Mutating a minibinder against gamma-glutamylcyclotransferase

The target was gamma-glutamylcyclotransferase from Lewinellaceae.

Target sequence: MSRASEYLFVYGTLRSDIPSSMSKFLRRRATLVGKATVEGRLIDLGGYPGFIAGGGTTKGELYRINADQEAETWQMLDAYEGVSGLPSEEYRRIELEVRVGGGGKFHAQTYEYQLPAGNKPEIPHGDYPPFYRNNPDHRKFTGND

Starting binder sequence: MDLDKKIAYEEALKRAEKKGKFKNFEELEKFLEEVAKKLGYDKIDLSKKEKREVFVLVQEKYQ

Predicted starting complex, target first:
């Protein structure tokens, strides 16, 4: 009886192999299920990525949020992503199907970029960590340059 | 000298220890502007997302 709100798909600065305080925060509040993919495009927002559902494949990770902390953890993640439900915000929470390595499918939530994407560059292969390691602006954003 | 993420976190934590958690993110933003003025920093060298990171980590650490 799993709910989408038990699971978080992460594609950017929250990924386990990005050395940031917020990726460490997530590991305290959730268990990494595994590497995962979703249908969508990953774009460069000039220091961190954005995800837009559909039209491609984005690589990431699926986390299961600790049940006893679920509501508080979502409140903190929303605060970090600047999500309060307004259409003028960069991100909104959405539900989507996530495929985990080994064939498992999950319903999960993620943060989708909701502003016009226009001329934003796509991140190669929908895979943020290799891009992050080669992009000083993104490393600076997480304090790792 | 700029107010960076490390300094922002240290100052925000000191304030939270004395006065309790920030009421909301806007209160933290105002606090960082006040610190920069009071302590003579040239500018706040944090993006909005970095300020949100500081907010979340301070709120988590303070009981």
């Amino acid at each position: 009886m799993s709910r989408a709100s038990e699971y978080l798909f992460v594609y950017g600065t929250l990924r386990s192999d990005i050395p940031s305080s917020m990726s460490k925060f997530l590991r305290r509040r959730a268990t990494l299920v595994g590497k995962a993919t979703v249908e969508g495009r990953l774009i460069d927002l000039g220091g961190y990525p954005g995800f837009i559902a559909g039209g491609g494949t984005t690589k990431g990770e699926l986390y299961r949020i600790n049940a006893d902390q679920e509501a508080e953890t979502w409140q903190m993640l929303d605060a970090y992503e600047g999500v309060s439900g307004l259409p003028s915000e960069e991100y909104r929470r959405i539900e989507l199907e996530v495929r985990v390595g080994g064939g498992g499918k999950f319903h999960a939530q993620t943060y989708e970029y909701q502003l016009p994407a226009g001329n934003k560059p796509e991140i190669p292969h929908g895979d943020y960590p290799p891009f992050y390691r080669n992009n000083p602006d993104h490393r600076k954003f997480t304090g790792n340059d | 000298m700029d107010l960076d993420k490390k300094i922002a976190y240290e100052e925000a934590l000191k304030r939270a220890e004395k006065k309790g958690k920030f009421k909301n993110f806007e209160e933290l933003e105002k606090f960082l502007e006040e610190v920069a003025k009071k302590l003579g920093y040239d500018k706040i060298d944090l993006s909005k997302k970095e300020k949100r990171e500081v907010f979340v980590l301070v709120q988590e650490k303070y009981q």

Nothing was measured at the bench, so all structures and effects on binding are computed predictions.

Trial 1 introduced Ser47Ile/Glu60Asp into the starting binder, the first parent, and was predicted to diminish binding. Glu60, in the binder's third helix, had formed salt bridges with target Arg28 and Arg29 while resting against target Phe25 and Met76. Aspartate, one methylene shorter, kept all but the Met76 contact. At binder loop position 47, isoleucine settled against target Phe141, which serine had only grazed, but binder Glu50 lost its contact with that ring. With other contacts also shifting, neither mutation could be blamed alone.

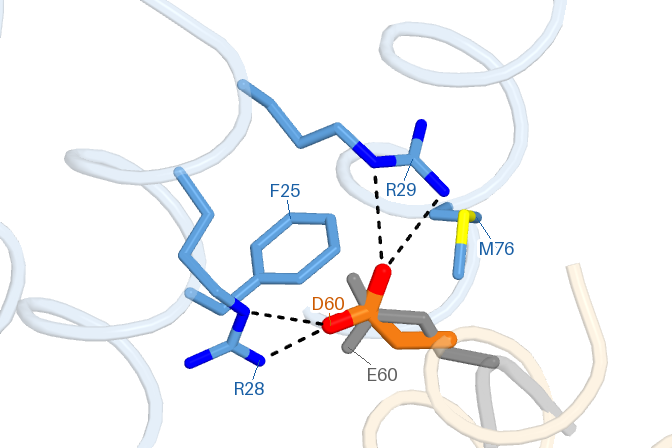
Glu60Asp is shown with the old side chain in gray, the new one in orange, and target Phe25, Arg28, Arg29 and Met76 in blue. The close-ups each come from a single predicted structure, whose polar contacts are dashed; some don't hold up in repeat predictions, and the text doesn't count them.

Trial 2, Glu50Tyr/Gln59Leu, was far inferior to the parent by the score. Both positions lay in the third helix, where Glu50 had leaned on target Phe141 and Gln59 had just brushed target Met76. Greasier side chains might seem suited to such neighbors, but the variant could not be placed reliably on the target, leaving no new contacts to explain the result.

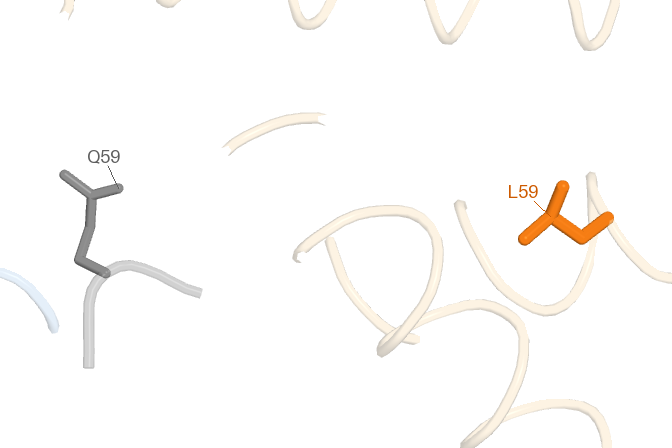
Gln59Leu is shown with the variant laid onto the parent's pose and no target residue near enough to draw.

In trial 3, Arg52Phe/Phe55Tyr was predicted to diminish binding sharply. Arg52, in the third helix, had lain along target Ala79, Tyr80, Glu81 and Gly82, where a helix ends, whereas binder Phe55 had scarcely reached target Ala79. The variant had no dependable binding position. The end of a helix exposes carbonyl oxygens, which may have suited arginine better than a nonpolar ring.

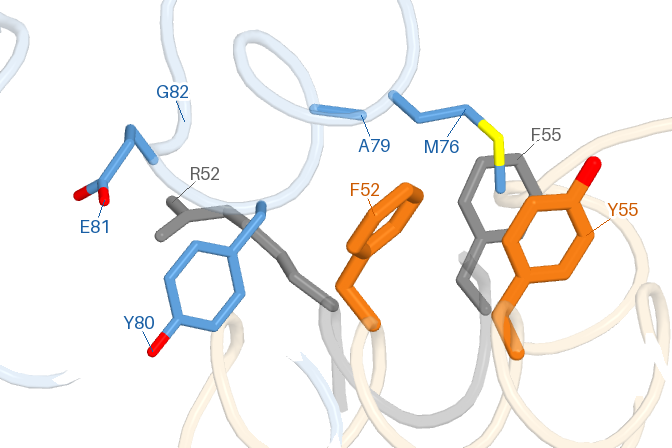
Arg52Phe/Phe55Tyr is shown beside target Met76, Ala79, Tyr80, Glu81 and Gly82.

Glu50Asp/Glu60Ser, in trial 4, scored as greatly inferior. Two binder glutamates were shortened at once, the first beside target Phe141 and the second paired with target Arg28 and Arg29. Serine has no charge with which to replace those salt bridges, a plausible cost, although the modelled complex was too uncertain to show what either new residue did.

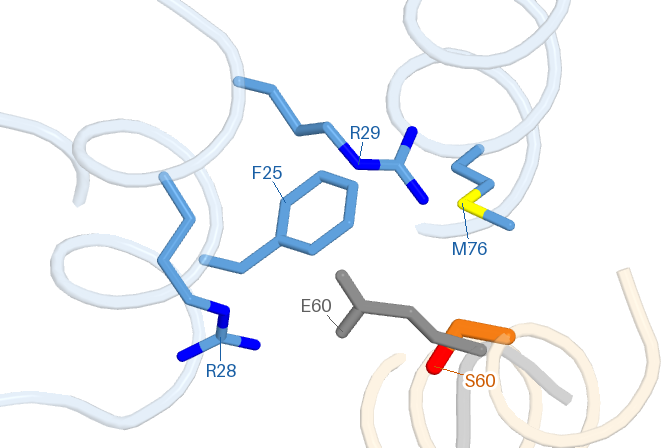
Glu60Ser is shown with target Phe25, Arg28, Arg29 and Met76.

Trial 5 combined Arg52Glu/Glu60Ala, and predicted binding was much diminished. No trustworthy pose emerged. Judging from the parent, Arg52Glu would have put a negative charge near target Glu81, while Glu60Ala would have deprived target Arg28 and Arg29 of their partner. Either change could have spoiled the charge match between the two surfaces.

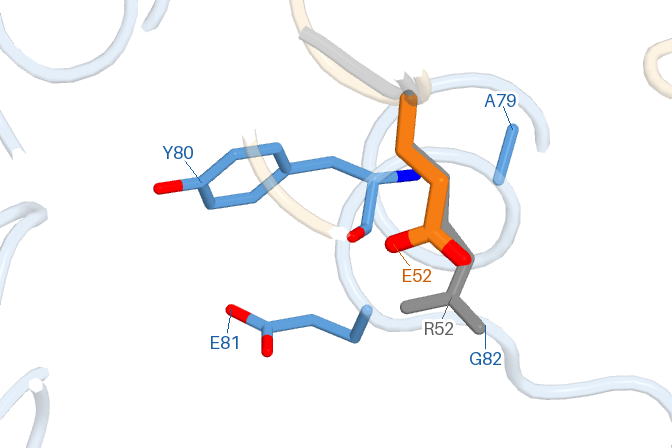
Arg52Glu is shown near target Ala79, Tyr80, Glu81 and Gly82, with the variant superimposed on the parent's pose.

Trial 6 tested Arg52Ile/Glu60Asp, which the score rated far inferior. Aspartate at binder position 60 had still allowed a defined complex in trial 1, whereas this variant's placement was unresolved. That contrast cast suspicion on isoleucine, which is short, branched and uncharged, and probably could not follow arginine's path along target residues 79 to 82.

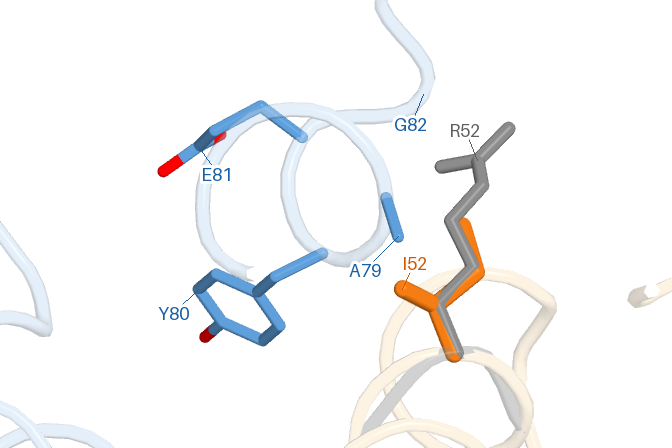
Arg52Ile is shown overlaid on the parent's pose, next to target Ala79, Tyr80, Glu81 and Gly82.

For trial 7, Lys49Arg/Glu50Ser/Arg52Gln was predicted to diminish binding severely. Lys49, also in the third helix, had nestled against target Tyr48, Tyr80 and Phe141 and formed a salt bridge with target Glu81. Lysine suits such a site, offering a hydrocarbon stem to the rings and a charged tip to the acid. Arginine retained the charge with a broader head, but with binder positions 50 and 52 also changed and no reliable complex, its own effect was unknown.

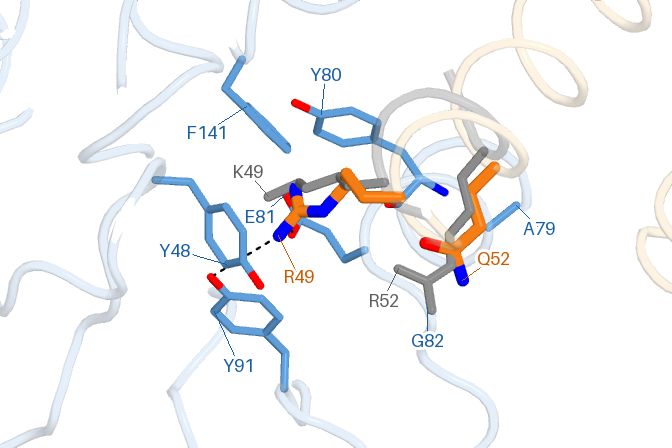
Lys49Arg/Arg52Gln is shown among target residues including Tyr48, Tyr80, Glu81 and Phe141.

Trial 8, Lys19Asn/Phe22Pro, was predicted to boost binding and became the new parent. Binder position 19 lay in the first helix and position 22 in the following loop, and neither made steady contact with the target before or after. Elsewhere, binder Leu57 gained a contact with target Ser21, and binder Gln63 a hydrogen bond to target Arg29. The benefit was presumably indirect. Proline restricts the backbone and may have steadied the loop, but its effect could not be separated from that of the asparagine.

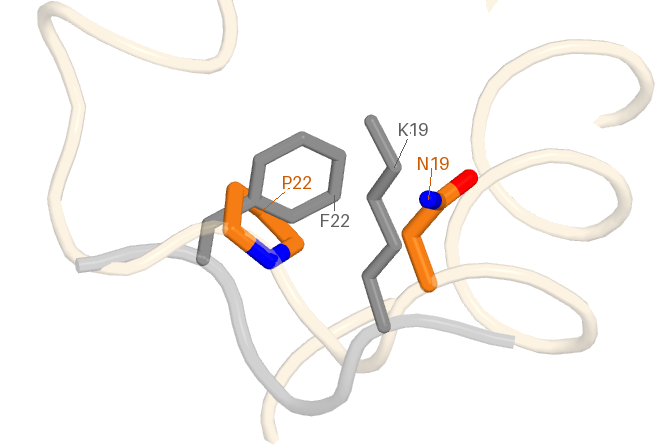
Lys19Asn/Phe22Pro is shown with no target residue close enough to be drawn.

In trial 9, Glu50Gln/Glu60Asp was inferior to this new parent by the score. Glutamine still rested on target Phe141, and aspartate preserved the contacts with target Phe25 and Met76 along with both salt bridges. Binder Lys5 even gained a hydrogen bond to the backbone of target Thr142. The contacts therefore did not explain the decline.

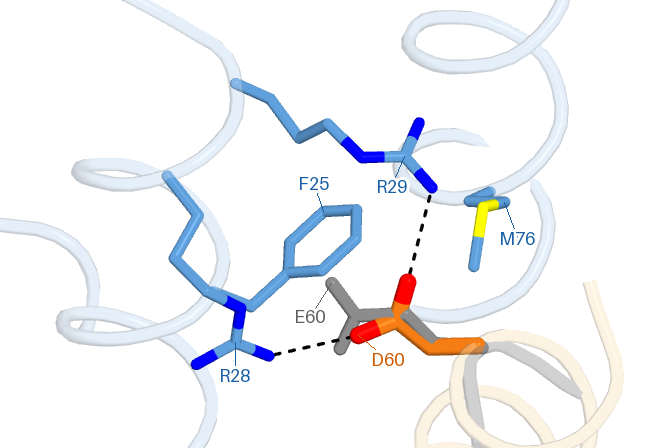
Glu60Asp is shown beside target Phe25, Arg28, Arg29 and Met76.

Trial 10 made the binder mutations Lys5Leu/Phe25Leu, which greatly diminished predicted binding. Lys5, in the first helix, had hydrogen bonded to the backbone of target Phe141, and leucine found no lasting contact in its place. The binder's Phe25, in its second helix, had no steady target contact, nor did its replacement. Losses extended to the third helix, where binder Glu50 left target Phe141 and binder Arg52 lost the hydrogen bonds it made in this parent to the backbone of target Ala79 and Tyr80.

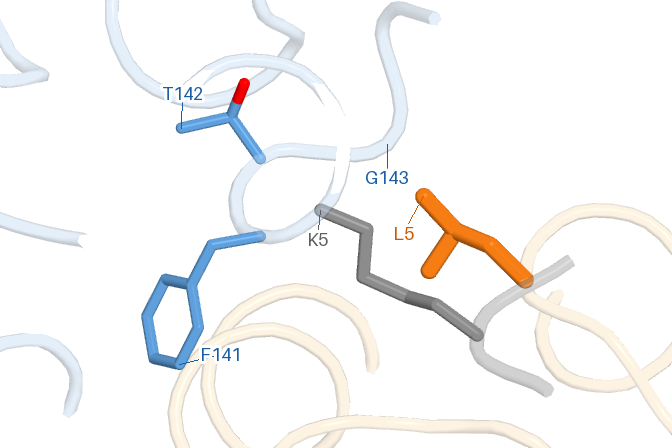
Lys5Leu is shown with target Phe141, Thr142 and Gly143.

Lys5Leu/Glu60Asp followed in trial 11 and was far inferior by the score. Aspartate kept the glutamate's contacts, but leucine again gave up the hydrogen bond to target Phe141. Binder Lys49 also parted from target Tyr48, binder Glu50 from target Phe141, and binder Arg52 lost its bond to the backbone of target Ala79. Together the mutations seemed to loosen the start of the third helix from the target.

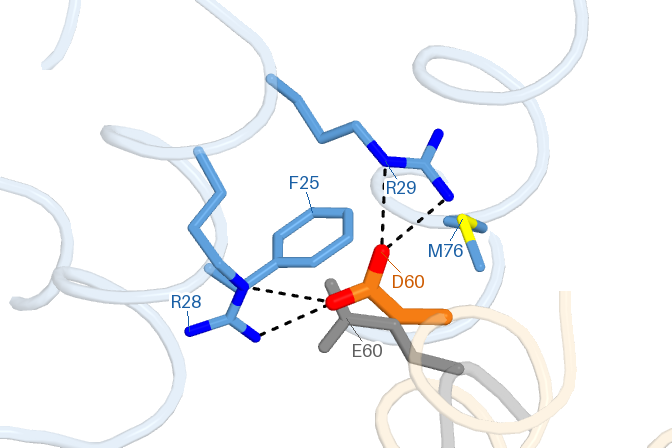
Glu60Asp is shown near target Phe25, Arg28, Arg29 and Met76.

With Glu50Ile/Arg52Phe, trial 12 was predicted to diminish binding steeply, and the variant found no well-defined position. The parent's Glu50 had touched target Phe141, while its Arg52 had both lain against target Ala79 and Tyr80 and hydrogen bonded to their backbone. A phenylalanine side chain offers bulk but cannot donate those bonds, which was a likely part of the loss.

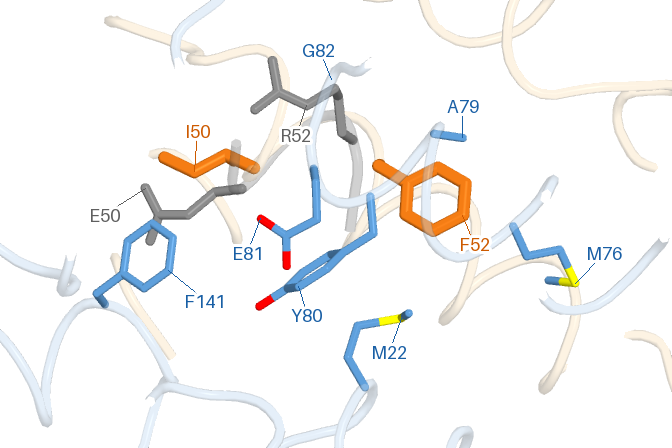
Glu50Ile/Arg52Phe is shown with target residues including Ala79, Tyr80, Gly82 and Phe141.

Trial 13 paired Lys5Leu/Glu50Gln, which was superior by the score and was carried forward. Leucine surrendered the hydrogen bond to the backbone of target Phe141 and only skimmed that part of the target. Binder Gln50, however, now bonded to the same residue's backbone while keeping the packing contact. Glutamine's amide can donate a hydrogen bond, unlike a charged glutamate, so it may have taken over the lysine's role. Each mutation had appeared in inferior variants with other partners, a reminder that a poor pair does not rule out its members.

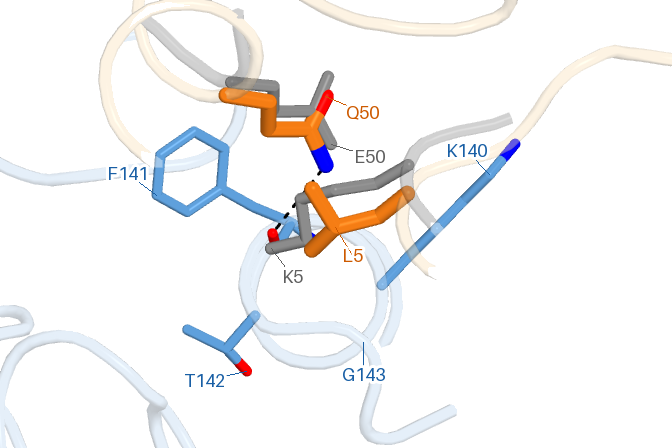
Lys5Leu/Glu50Gln is shown beside target Lys140, Phe141, Thr142 and Gly143.

In trial 14, Ser47Leu/Lys49Trp was predicted to diminish binding greatly. Binder Ser47 had hardly met target Phe141, but binder Lys49 had engaged target Tyr48, Tyr80, Phe141 and Glu81. Tryptophan could not supply the salt bridge and may have been too bulky to fit among the rings. No credible complex was available to check either idea or to assess the leucine.

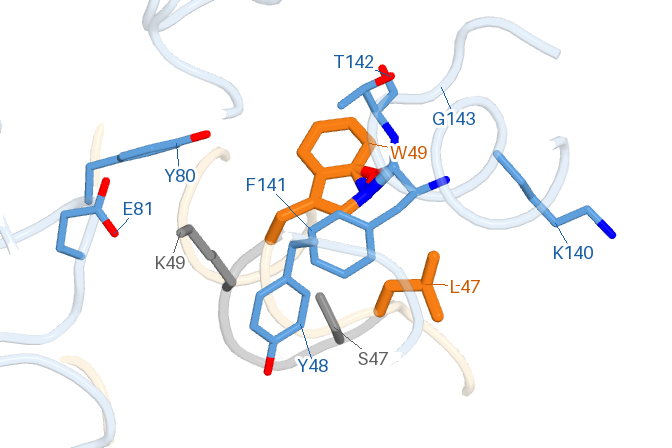
Ser47Leu/Lys49Trp is shown among target residues including Tyr48, Tyr80, Glu81 and Phe141.

Trial 15, Arg52Gln/Gln59Pro/Glu60Phe, came out far inferior by the score, with no settled binding mode. It replaced the arginine that had bonded to target Ala79 and Tyr80 and the glutamate that had paired with target Arg28 and Arg29. Binder Gln59 had contributed little contact, but proline lacks a backbone amide hydrogen and could have distorted the third helix. Any of the three might have been costly.

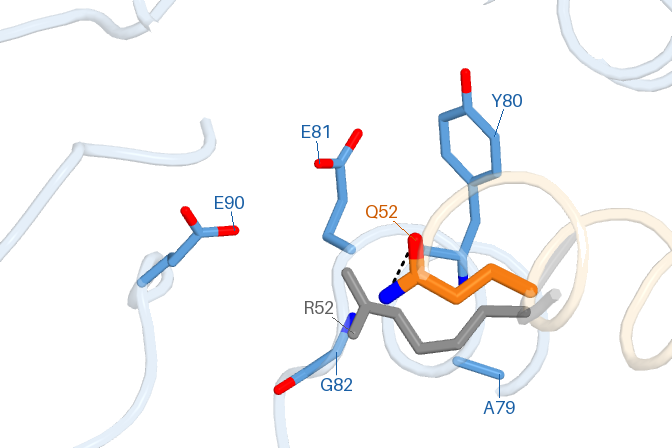
Arg52Gln is shown with target Ala79, Tyr80, Glu81, Gly82 and Glu90.

Trial 16 brought Ile7Thr/Tyr9Leu/Ser47Val, which boosted predicted binding and became the parent. Valine sat against target Phe141, giving the ring a small hydrophobic partner where serine had made only glancing contact. Binder positions 7 and 9, in the first helix, had no steady target contact in either form. Binder Leu5 now rested on target Thr142, while binder Gln63 lost a hydrogen bond to target Glu72. Valine offered the most direct explanation, but it was not tested alone, and isoleucine had reached the same ring in the inferior variant of trial 1.

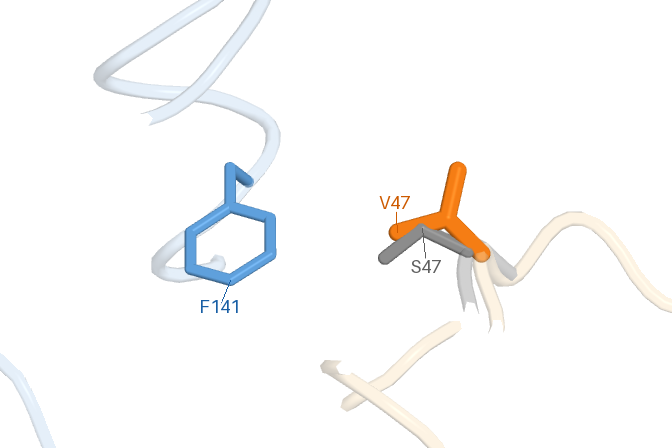
Ser47Val is shown next to target Phe141.

Glu29Lys/Glu60Asp, in trial 17, was much inferior by the score. Binder Glu29, in the second helix, had made no consistent target contact, while binder Glu60 had engaged target Phe25, Met76 and Arg28. The variant's placement was too doubtful to reveal new contacts. The shorter acid may have fitted less well, or the charge reversal may have disturbed the binder itself.

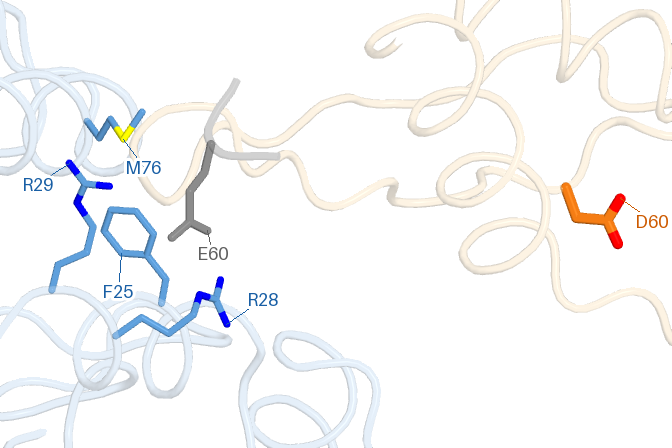
Glu60Asp is shown with target Phe25, Arg28, Arg29 and Met76, the variant having been laid onto the parent's pose.

Trial 18 introduced Asp45Glu/Arg52Ser and was predicted to diminish binding heavily. Asp45, in a binder loop, had formed a salt bridge with target Lys140, and glutamate kept that charge on a longer arm. Serine was probably too short to reproduce arginine's bonds to the backbone of target Ala79 and Tyr80, although no reliable pose was obtained to confirm this.

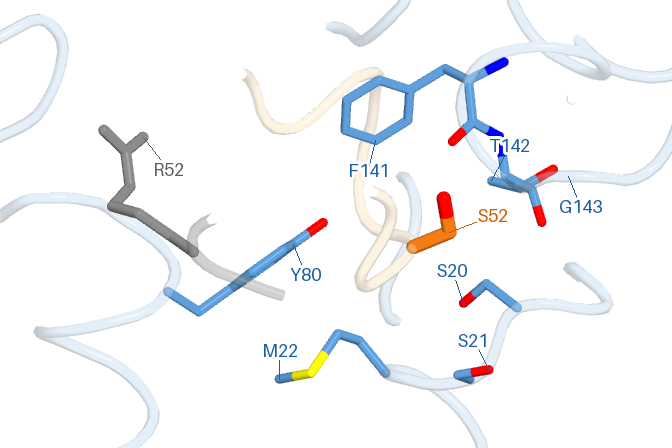
Arg52Ser is shown overlaid on the parent's pose, with target residues including Ser21, Met22, Tyr80 and Phe141.

The best design overall was that of trial 16, which carried Lys5Leu/Ile7Thr/Tyr9Leu/Lys19Asn/Phe22Pro/Ser47Val/Glu50Gln. It was far superior to the starting binder by the score, and its interface was predicted with confidence.

Final binder sequence: MDLDLKTALEEALKRAEKNGKPKNFEELEKFLEEVAKKLGYDKIDLVKKQKREVFVLVQEKYQ

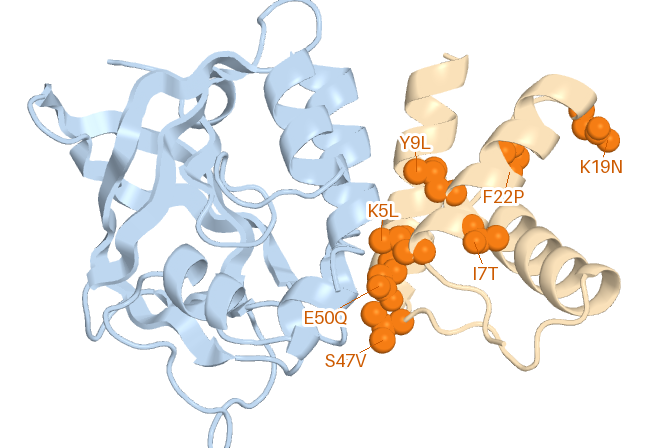
The whole final complex is shown with the target in pale blue, the binder in pale orange, and side chains that differ from the start as orange spheres.

The predictions favored a binder whose third helix carried the interface with long, charged side chains. Lys49 lay among target Tyr48, Tyr80 and Phe141 and paired with target Glu81, Arg52 bonded to the backbone of target Ala79 and Tyr80, and Glu60 reached target Arg28 while touching target Phe25 and Met76. Between them, binder Glu53, Val56 and Leu57 covered a largely hydrophobic patch around target Met22 and Tyr80, though these three were never varied.

Around target Lys140, Phe141 and Thr142, the favored binder combination was an acid at position 45, a small hydrophobic residue at 47, a hydrogen-bonding amide at 50 and, only alongside that amide, leucine at 5. Away from the interface, binder Asn19 and Pro22 were favored as a pair. The predictions disfavored every variant that replaced binder Lys49, Arg52 or Glu60, even when the charge was preserved, and every one with a residue other than glutamate or glutamine at position 50. Because mutations always came in groups, these preferences rested on recurring patterns rather than isolated tests.